The target is an Ig-like domain-containing protein from Pancrustacea.

Target sequence: MGQYVSAHGDVISHVNISSVRVADGGLYQCTAHNTAGQAHHSARLNVYGPPTIRHVGQLTAVAGQTLSVTCPVGGYPIDKITWQKDGLQLPATHHQRVHANGTLTIAAITRAGDEGSYSCTALDKQGRSDHQTLHIQVMGNYSLRMIKSEP

Starting minibinder sequence: MSKAILKNRKAIVLNDDGRFVVEEISELVVDADTDTVTIKFKAKQVKKKDTSDKDKRRISKLSIEKVDDGNAERES

Here is the predicted structure of the unmutated complex.
Amino acid sequence: MGQYVSAHGDVISHVNISSVRVADGGLYQCTAHNTAGQAHHSARLNVYGPPTIRHVGQLTAVAGQTLSVTCPVGGYPIDKITWQKDGLQLPATHHQRVHANGTLTIAAITRAGDEGSYSCTALDKQGRSDHQTLHIQVMGNYSLRMIKSEP
Amino acid sequence: MSKAILKNRKAIVLNDDGRFVVEEISELVVDADTDTVTIKFKAKQVKKKDTSDKDKRRISKLSIEKVDDGNAERES
């Protein structure tokens, strides 16, 4: 977490990771700022080791929107990342996608179809694996809350 | 000692005024004595403006953060 200016006027930023562990693997993003705006660049640090997935807990989504969640997996190399909902492997519908990088995308999310418990599982070629669960809570469309019958 | 590999080499991102190139991680340093990994990013201004003055567009901050945390809501 240091920053310095090179002899050529370039700005260099760095982070030091002592006693590197598998959980330190992941995506690192650099953001450059000036008075006119910002720019980004990302690079992935791969730390050799078995799959290790960080706990997420609960996420909240709004009905009708798109939700995208990336399984927070460390370890390298990873062979496969999969998702399940209520024991059913995803994608299970046409509005779900599971990307190779472990991202689950749910378009036009609904409470009835999409709320609930999800798990992601990461597997390496040596047969080692890890999994974690998370809960997606879907907030309903507020227009339905106004239809309550009168007292 | 853990083994570490840096995968992404380069992305060129140009922004408005003050145009930058944020180069790929320019080095991965592993210190065998401490198992330390250093991740470096370099931001280079690509405008062809020579030392015309006190730099009003100087990069004020170059921050690094780990972003692979599984947060919801990527983009709408």

Every structure here is a prediction, and every outcome is computed from those structures rather than measured.

## Mutant 1: Strand 4 and the tail

Changing binder lysine 61 to serine, aspartate 68 to serine and glutamate 75 to aspartate is predicted to be helpful. Ser61 gives up side-chain contact with target His33 but keeps their backbone pairing. Ser68 newly pairs with target Leu27, and binder Gly70 with target Gly25, while Asp75 makes no lasting contact. The longer run of backbone hydrogen bonds may explain the gain. This mutant becomes the template.

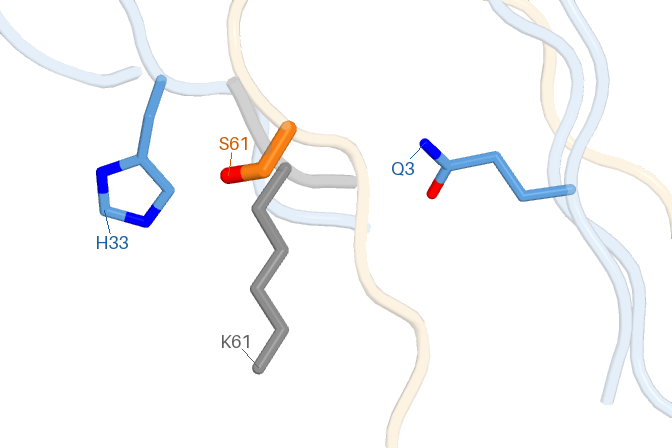
Lysine 61 to serine near target Gln3 and His33, with the old side chain gray, the new one orange and target residues blue. These views use one predicted model apiece and draw its polar contacts as dashes; only those that persist from model to model count as bonds in the text.

## Mutant 2: Three strands

With isoleucine 5 to valine, lysine 7 to tyrosine, lysine 40 to asparagine and glutamate 65 to aspartate, the predicted effect is negative. In the template, binder positions 5, 7 and 65 pair with the backbones of target Asn46, Arg44 and Gln29. The mutant cannot be placed reliably on the target, so the cause is unknown. The template stays.

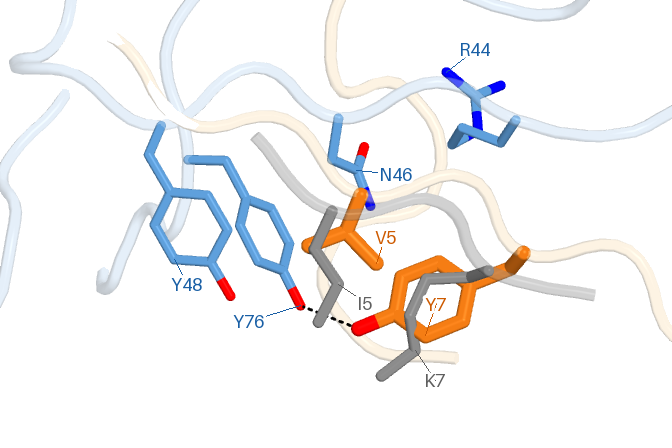
Isoleucine 5 to valine and lysine 7 to tyrosine, with target Arg44, Asn46, Tyr48 and Tyr76.

## Mutant 3: Positions 5 and 57

The pairing of isoleucine 5 to aspartate with arginine 57 to tyrosine is expected to help. Asp5 retains its backbone bond to target Asn46 and adds hydrogen bonds to Asn46 and Tyr48, whose amide and hydroxyl suit a carboxylate. Tyr57 still bonds to target Asn34 and now rests against Ala36. Either could be responsible, and both are carried forward.

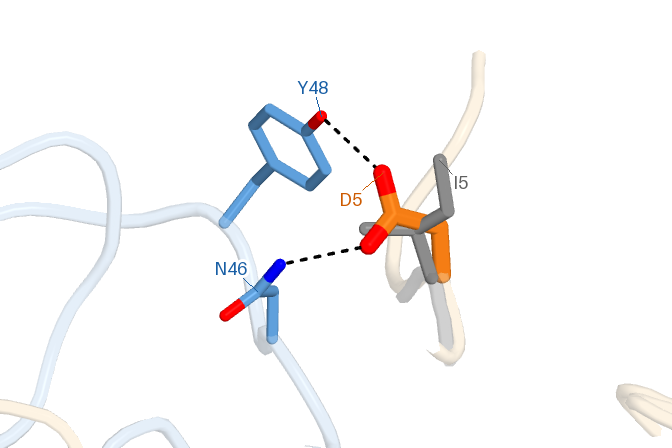
Isoleucine 5 to aspartate beside target Asn46 and Tyr48.

## Mutant 4: Positions 12, 18, 24 and 62

Isoleucine 12 to lysine, glycine 18 to threonine, glutamate 24 to leucine and leucine 62 to methionine are together computed to be favorable. Where Glu24 had no stable partner, Leu24 meets target Cys30, Ala39, His40 and His41, plausibly burying more nonpolar surface. Met62 covers the same patch as leucine, including target Val11, Cys30 and Ala32. Lys12 and Thr18 hold no contact here. All four enter the template.

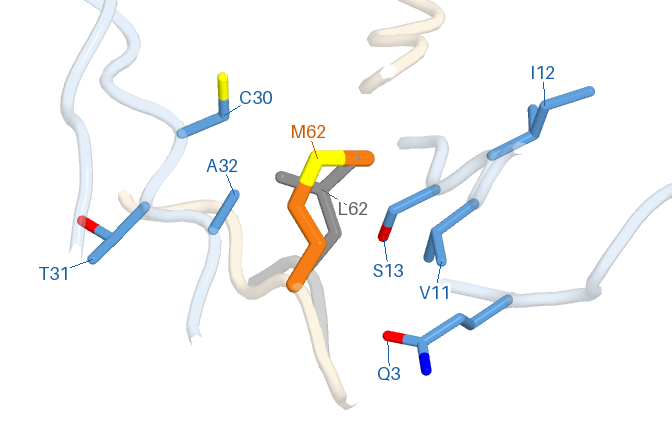
Leucine 62 to methionine among target Gln3, Val11, Ile12, Ser13, Cys30, Thr31 and Ala32.

## Mutant 5: Positions 40 and 63

Substituting lysine 40 to isoleucine and serine 63 to threonine is predicted to be harmless, with no clear gain. Lys40 lay against target His14, which Ile40 only grazes. Thr63 repeats serine's backbone pairing with target Thr31, a bond that needs no particular side chain. Neither is adopted.

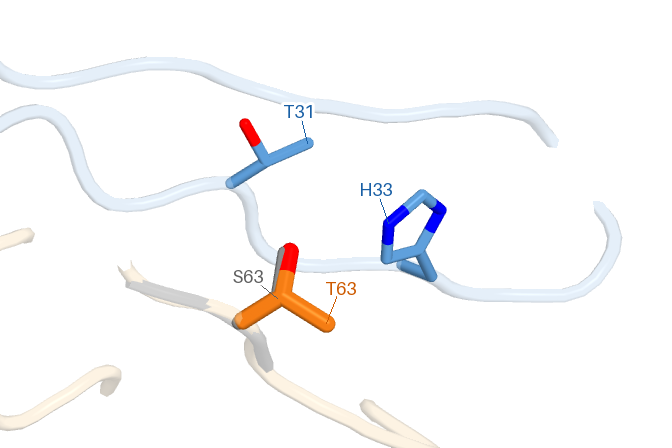
Serine 63 to threonine near target Thr31 and His33.

## Mutant 6: Positions 20 and 71

A mutant with phenylalanine 20 to leucine and asparagine 71 to alanine is expected to be a stronger binder. Leu20 keeps target Asn34, Gln38 and Ala39, leaves Gly37 and reaches Ala32 and His33, suggesting that the smaller side chain fits this turn better. Ala71 loses asparagine's hydrogen bonds but still touches target Val73, and binder Arg9 gains backbone pairing with target Ser42. This is the new template.

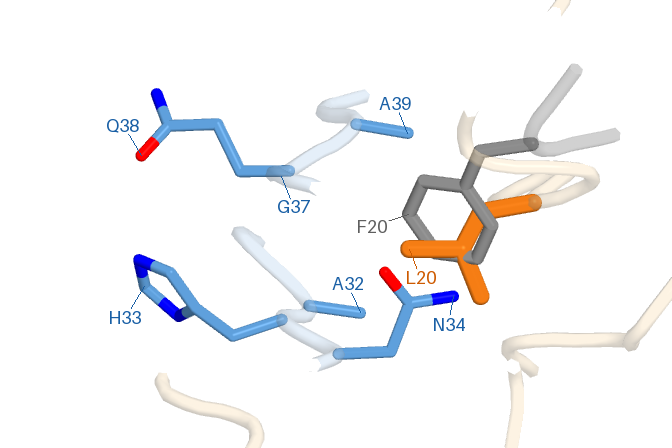
Phenylalanine 20 to leucine near target Ala32 to Asn34 and Gly37 to Ala39, with the old binder overlaid on the new pose.

## Mutant 7: Positions 8 and 42

Asparagine 8 to proline with lysine 42 to arginine is expected to hurt. Pro8 loses the hydrogen bond to target His41, and proline, lacking a backbone NH, generally suits strands poorly. Arg42 keeps target Ile12 but loses Asp10 despite retaining the positive charge. Either loss may matter, and the template is retained.

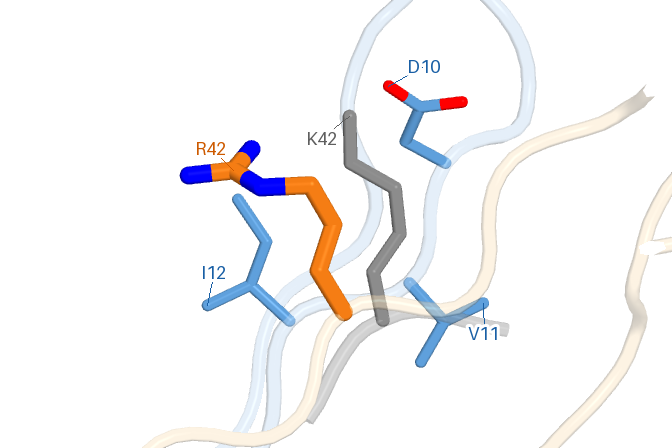
Lysine 42 to arginine beside target Asp10, Val11 and Ile12.

## Mutant 8: Positions 9, 60, 65 and 70

For arginine 9 to glycine, serine 60 to lysine, glutamate 65 to arginine and glycine 70 to glutamine, the predicted effect is positive. Gly9 removes a positive charge near target Arg44, probably relieving repulsion, and binder Lys12 and Leu14 now pair with target His40 and Gln38. Gln70 trades glycine's bond to target Gly25 for hydrogen bonds to Arg44, Leu45, Asn46 and Val73. Lys60 adds contact with target Asn34, while Arg65 keeps the pairing with Gln29. The individual contributions cannot be separated, and all four join the template.

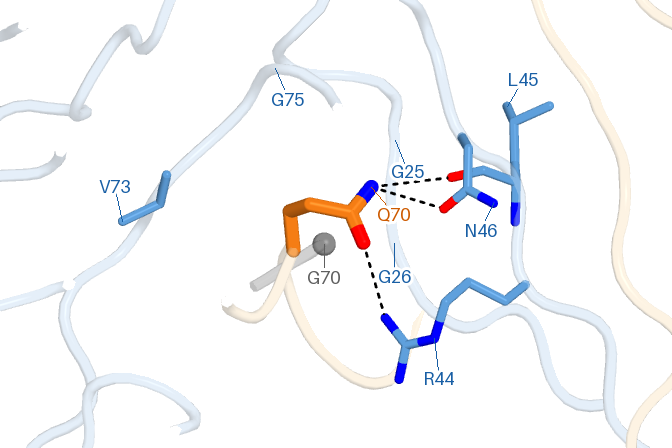
Glycine 70 to glutamine with target Gly25, Arg44, Leu45, Asn46 and Val73.

## Mutant 9: Positions 11, 22, 39 and 75

Alanine 11 to lysine, valine 22 to isoleucine, isoleucine 39 to leucine and aspartate 75 to asparagine are jointly predicted to be harmful. Ile22 touches more of the target but loses its backbone bond to His41, which Lys11 scarcely reaches. Leu39 loses side-chain contact with target Val15. Neutral Asn75 avoids the like charge of target Asp79 but forfeits a salt bridge to Lys125. These losses apparently outweigh the gains, and the template stands.

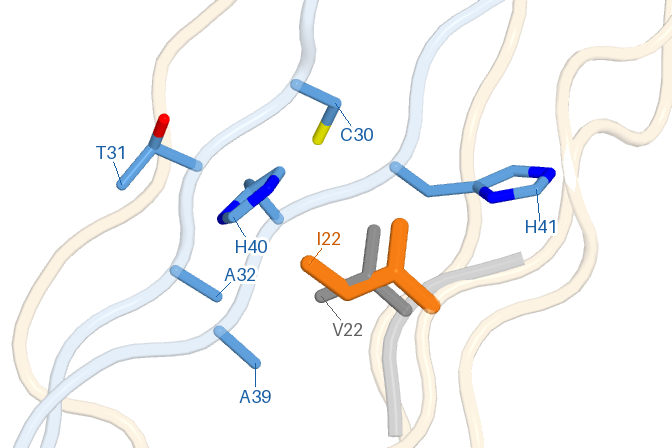
Valine 22 to isoleucine among target Cys30 to Ala32 and Ala39 to His41.

## Mutant 10: Positions 60 and 65

Combining lysine 60 to glutamate and arginine 65 to leucine is computed to be strongly unfavorable. Both positions keep their backbone pairing, with target His33 and Gln29 respectively, so local contacts do not explain the drop. The loss of positive charge may matter, as may the vanished pairing of binder Thr34 with target Ser19. The mutant is set aside.

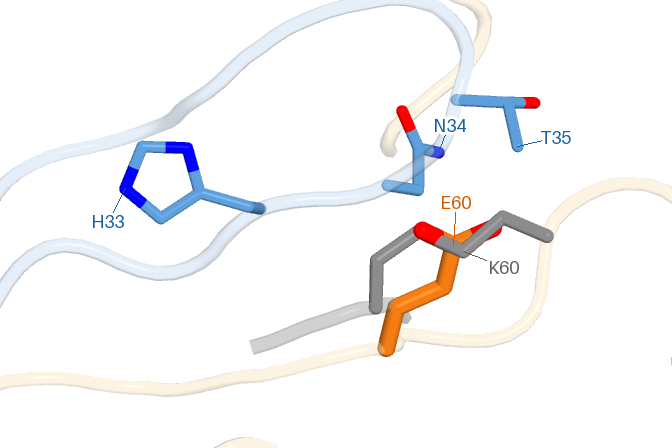
Lysine 60 to glutamate near target His33, Asn34 and Thr35.

## Mutant 11: Positions 11, 40, 45 and 47

Alanine 11 to leucine, lysine 40 to arginine, glutamine 45 to glutamate and lysine 47 to histidine give what is expected to be a weaker binder. Leu11 loses alanine's close fit to target His41, and binder Lys12 and Leu14 lose their backbone pairing, perhaps because added bulk displaces strand 1. Arg40 keeps target His14 but not Ile12. Positions 45 and 47 contribute little contact before or after. None is kept.

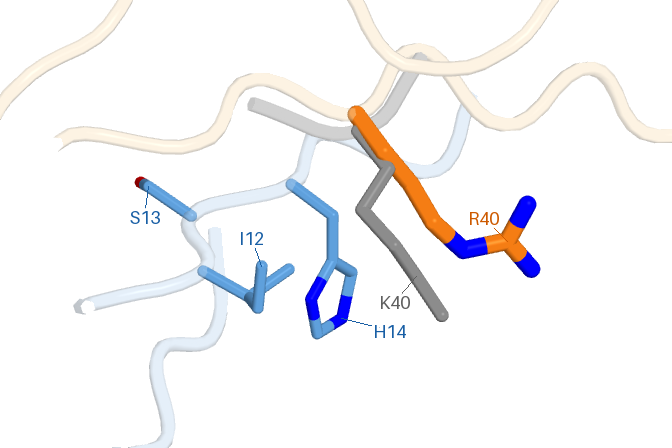
Lysine 40 to arginine beside target Ile12, Ser13 and His14.

## Mutant 12: Positions 22 and 36

Valine 22 to isoleucine plus threonine 36 to valine is expected to hurt substantially. Ile22 again loses the backbone bond to target His41, as binder Asn8 and Ala11 also lose that residue. Val36, without threonine's hydroxyl, shifts from target Ser18 to Asn16. Crowding around His41 is plausible, though isoleucine is never tested alone. The template is unchanged.

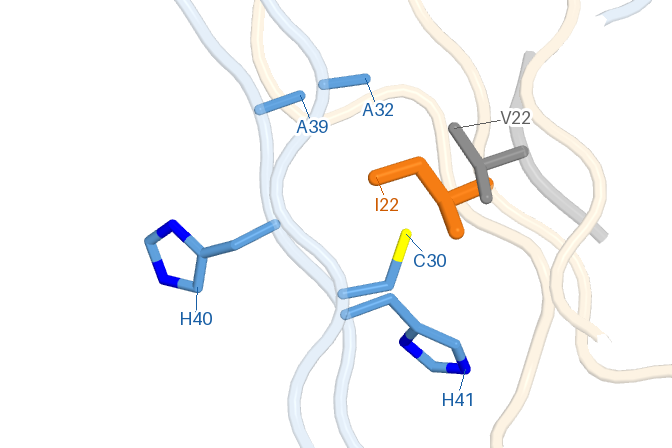
Valine 22 to isoleucine with target Cys30, Ala32, Ala39, His40 and His41.

## Mutant 13: Positions 42, 56, 67 and 74

The set of lysine 42 to alanine, lysine 56 to asparagine, valine 67 to arginine and arginine 74 to alanine is predicted to be very harmful. Ala42 is too short to maintain contact with target Asp10 and Ile12. Asn56 hydrogen-bonds to target Asn34 and Thr35 but loses lysine's backbone pairing with Thr35 and contact with Ala36. Arg67 keeps valine's partners, and position 74 was peripheral, so the two lysines are the likelier cause. The template remains.

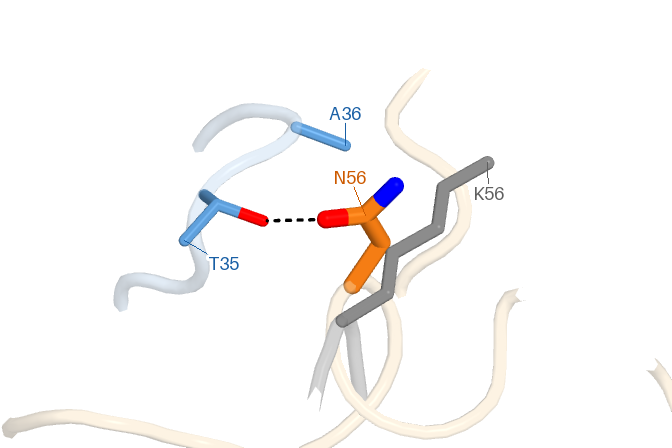
Lysine 56 to asparagine beside target Thr35 and Ala36.

## Mutant 14: Positions 11, 23, 41 and 47

After alanine 11 to leucine, glutamate 23 to lysine, phenylalanine 41 to lysine and lysine 47 to leucine, the predicted effect is sharply negative. No dependable binding arrangement emerges. The template's Phe41 sits against target Cys30, His41 and Ser42, where a lysine would probably bury a charge, although the other substitutions may contribute. All are discarded.

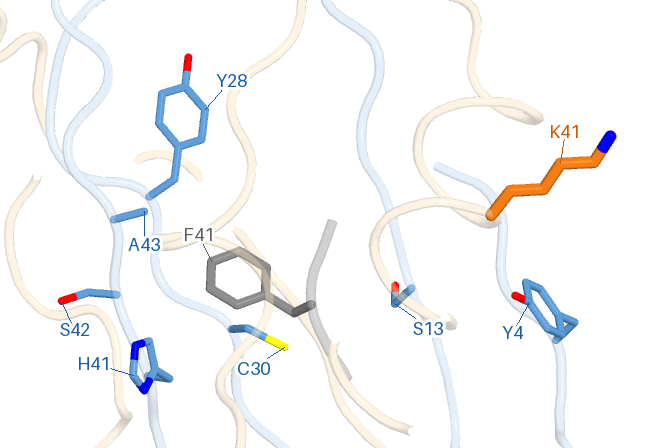
Phenylalanine 41 to lysine near target Tyr28, Cys30, His41 and Ser42, with the mutant overlaid on the earlier design's pose.

## Mutant 15: Positions 3, 42 and 59

Lysine 3 to methionine, lysine 42 to phenylalanine and isoleucine 59 to valine are computed to be unfavorable together. Met3 adds contact with target Val20, and Val59 with Ala32. Phe42, however, loses target Asp10, and binder Asn8 and Gly9 lose bonds to target His41 and Ser42. The new nonpolar contacts seem not to compensate, so the template stays.

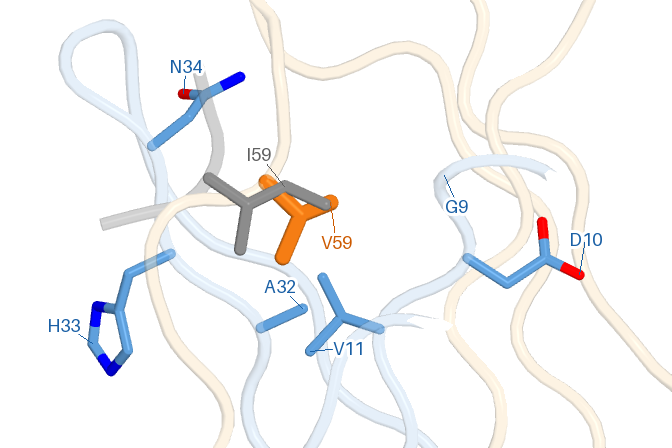
Isoleucine 59 to valine near target Val11, Ala32, His33 and Asn34.

## Mutant 16: Positions 43, 56 and 66

With alanine 43 to leucine, lysine 56 to glycine and lysine 66 to threonine, the design is expected to be a much weaker binder. Leu43 preserves the pairing with target Val11, but Gly56 loses hold of target Thr35 and Ala36. Thr66 still touches target Tyr28 yet lacks lysine's hydrogen bonds to the Ala23 and Gly25 backbone, probably for want of reach. None is carried forward.

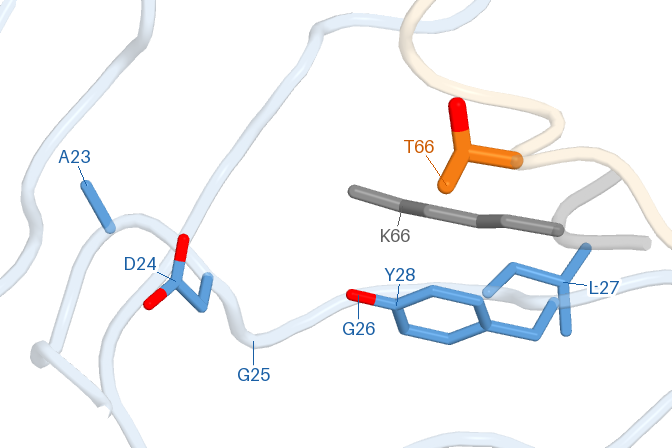
Lysine 66 to threonine beside target Ala23 to Tyr28.

## Mutant 17: Positions 20, 24, 42 and 63

Leucine 20 to glutamate, leucine 24 to methionine, lysine 42 to glutamate and serine 63 to aspartate are predicted to be markedly harmful. Glu20 abandons leucine's contacts around target Ala39, and Glu42 brings a negative charge close to target Asp10. These likely costs outweigh any benefit from Met24, which moves from target Ala43 toward Cys30 and His41, or from Asp63's new hydrogen bond to target His33. The template is kept.

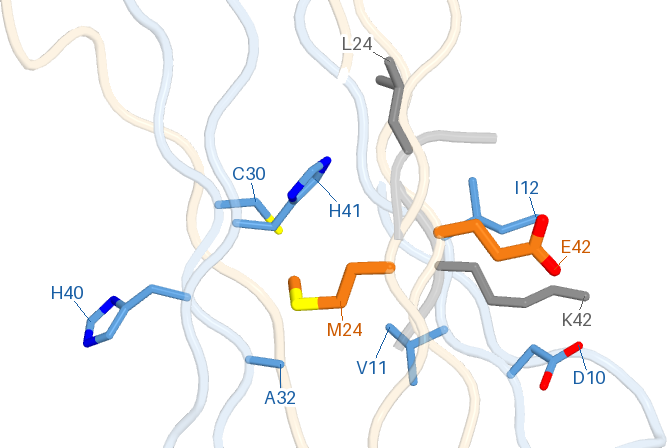
Leucine 24 to methionine and lysine 42 to glutamate with target Asp10, Ile12, Cys30 and His41, the old binder overlaid on the new pose.

## Mutant 18: Positions 36, 66 and 67

Threonine 36 to isoleucine, lysine 66 to phenylalanine and valine 67 to methionine are expected to hurt. Ile36 shifts from target Ser18 to Asn16, while Met67 keeps valine's partners. Phe66 spreads over target Gly25, Gly26, Tyr28 and Arg54, but its ring cannot replace lysine's hydrogen bonds. Binder Lys3 and Asp5 also lose their backbone pairing, which may add to the cost. The template stands.

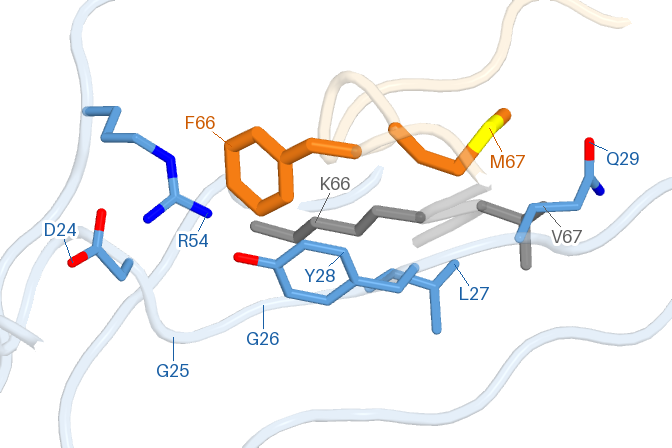
Lysine 66 to phenylalanine and valine 67 to methionine with target Gly25, Gly26, Leu27, Tyr28, Gln29 and Arg54.

## What the predictions favor

The best design is mutant 8, which accumulates the substitutions of mutants 1, 3, 4 and 6. It has a confidently modelled interface and is predicted to bind far better than the starting design.

Final sequence: MSKADLKNGKAKVLNDDTRLVVELISELVVDADTDTVTIKFKAKQVKKKDTSDKDKYRIKSMSIRKVSDQAAERDS

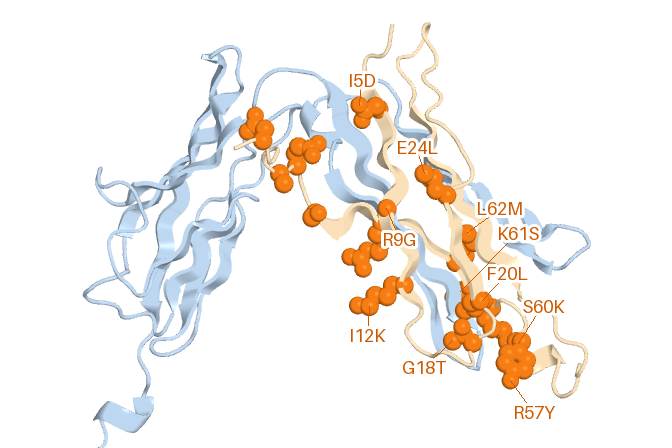
The whole final complex, with the target pale blue, the binder pale orange and side chains that differ from the start as orange spheres.

The predictions favor extensive backbone pairing: binder strand 1 along target Gln38 to Tyr48, strand 3 along Val11 to Ile17, and strand 4 along Leu27 to His33. Nonpolar binder side chains cover the surface between them, notably Leu20, Val22, Leu24, Ile39, Phe41 and Met62. Small residues appear best at binder positions 9 and 11, beside target His41.

Among the binder's polar residues, the models favor Asp5 against target Asn46 and Tyr48, Asn8 against His41, and Gln70 against Arg44 and Asn46. They also favor lysine at binder positions 42, 56 and 66, reaching target Asp10, Thr35 and the Ala23 and Gly25 backbone respectively.

The predictions disfavor charge at binder positions 20 and 41, extra bulk at 11 and 22, proline at 8, nonpolar replacements for Thr36, and removing the positive charges at 60 and 65 together. Like charges next to target Asp10 or Arg44 also look costly. Because substitutions always come in groups, each of these preferences is an inference.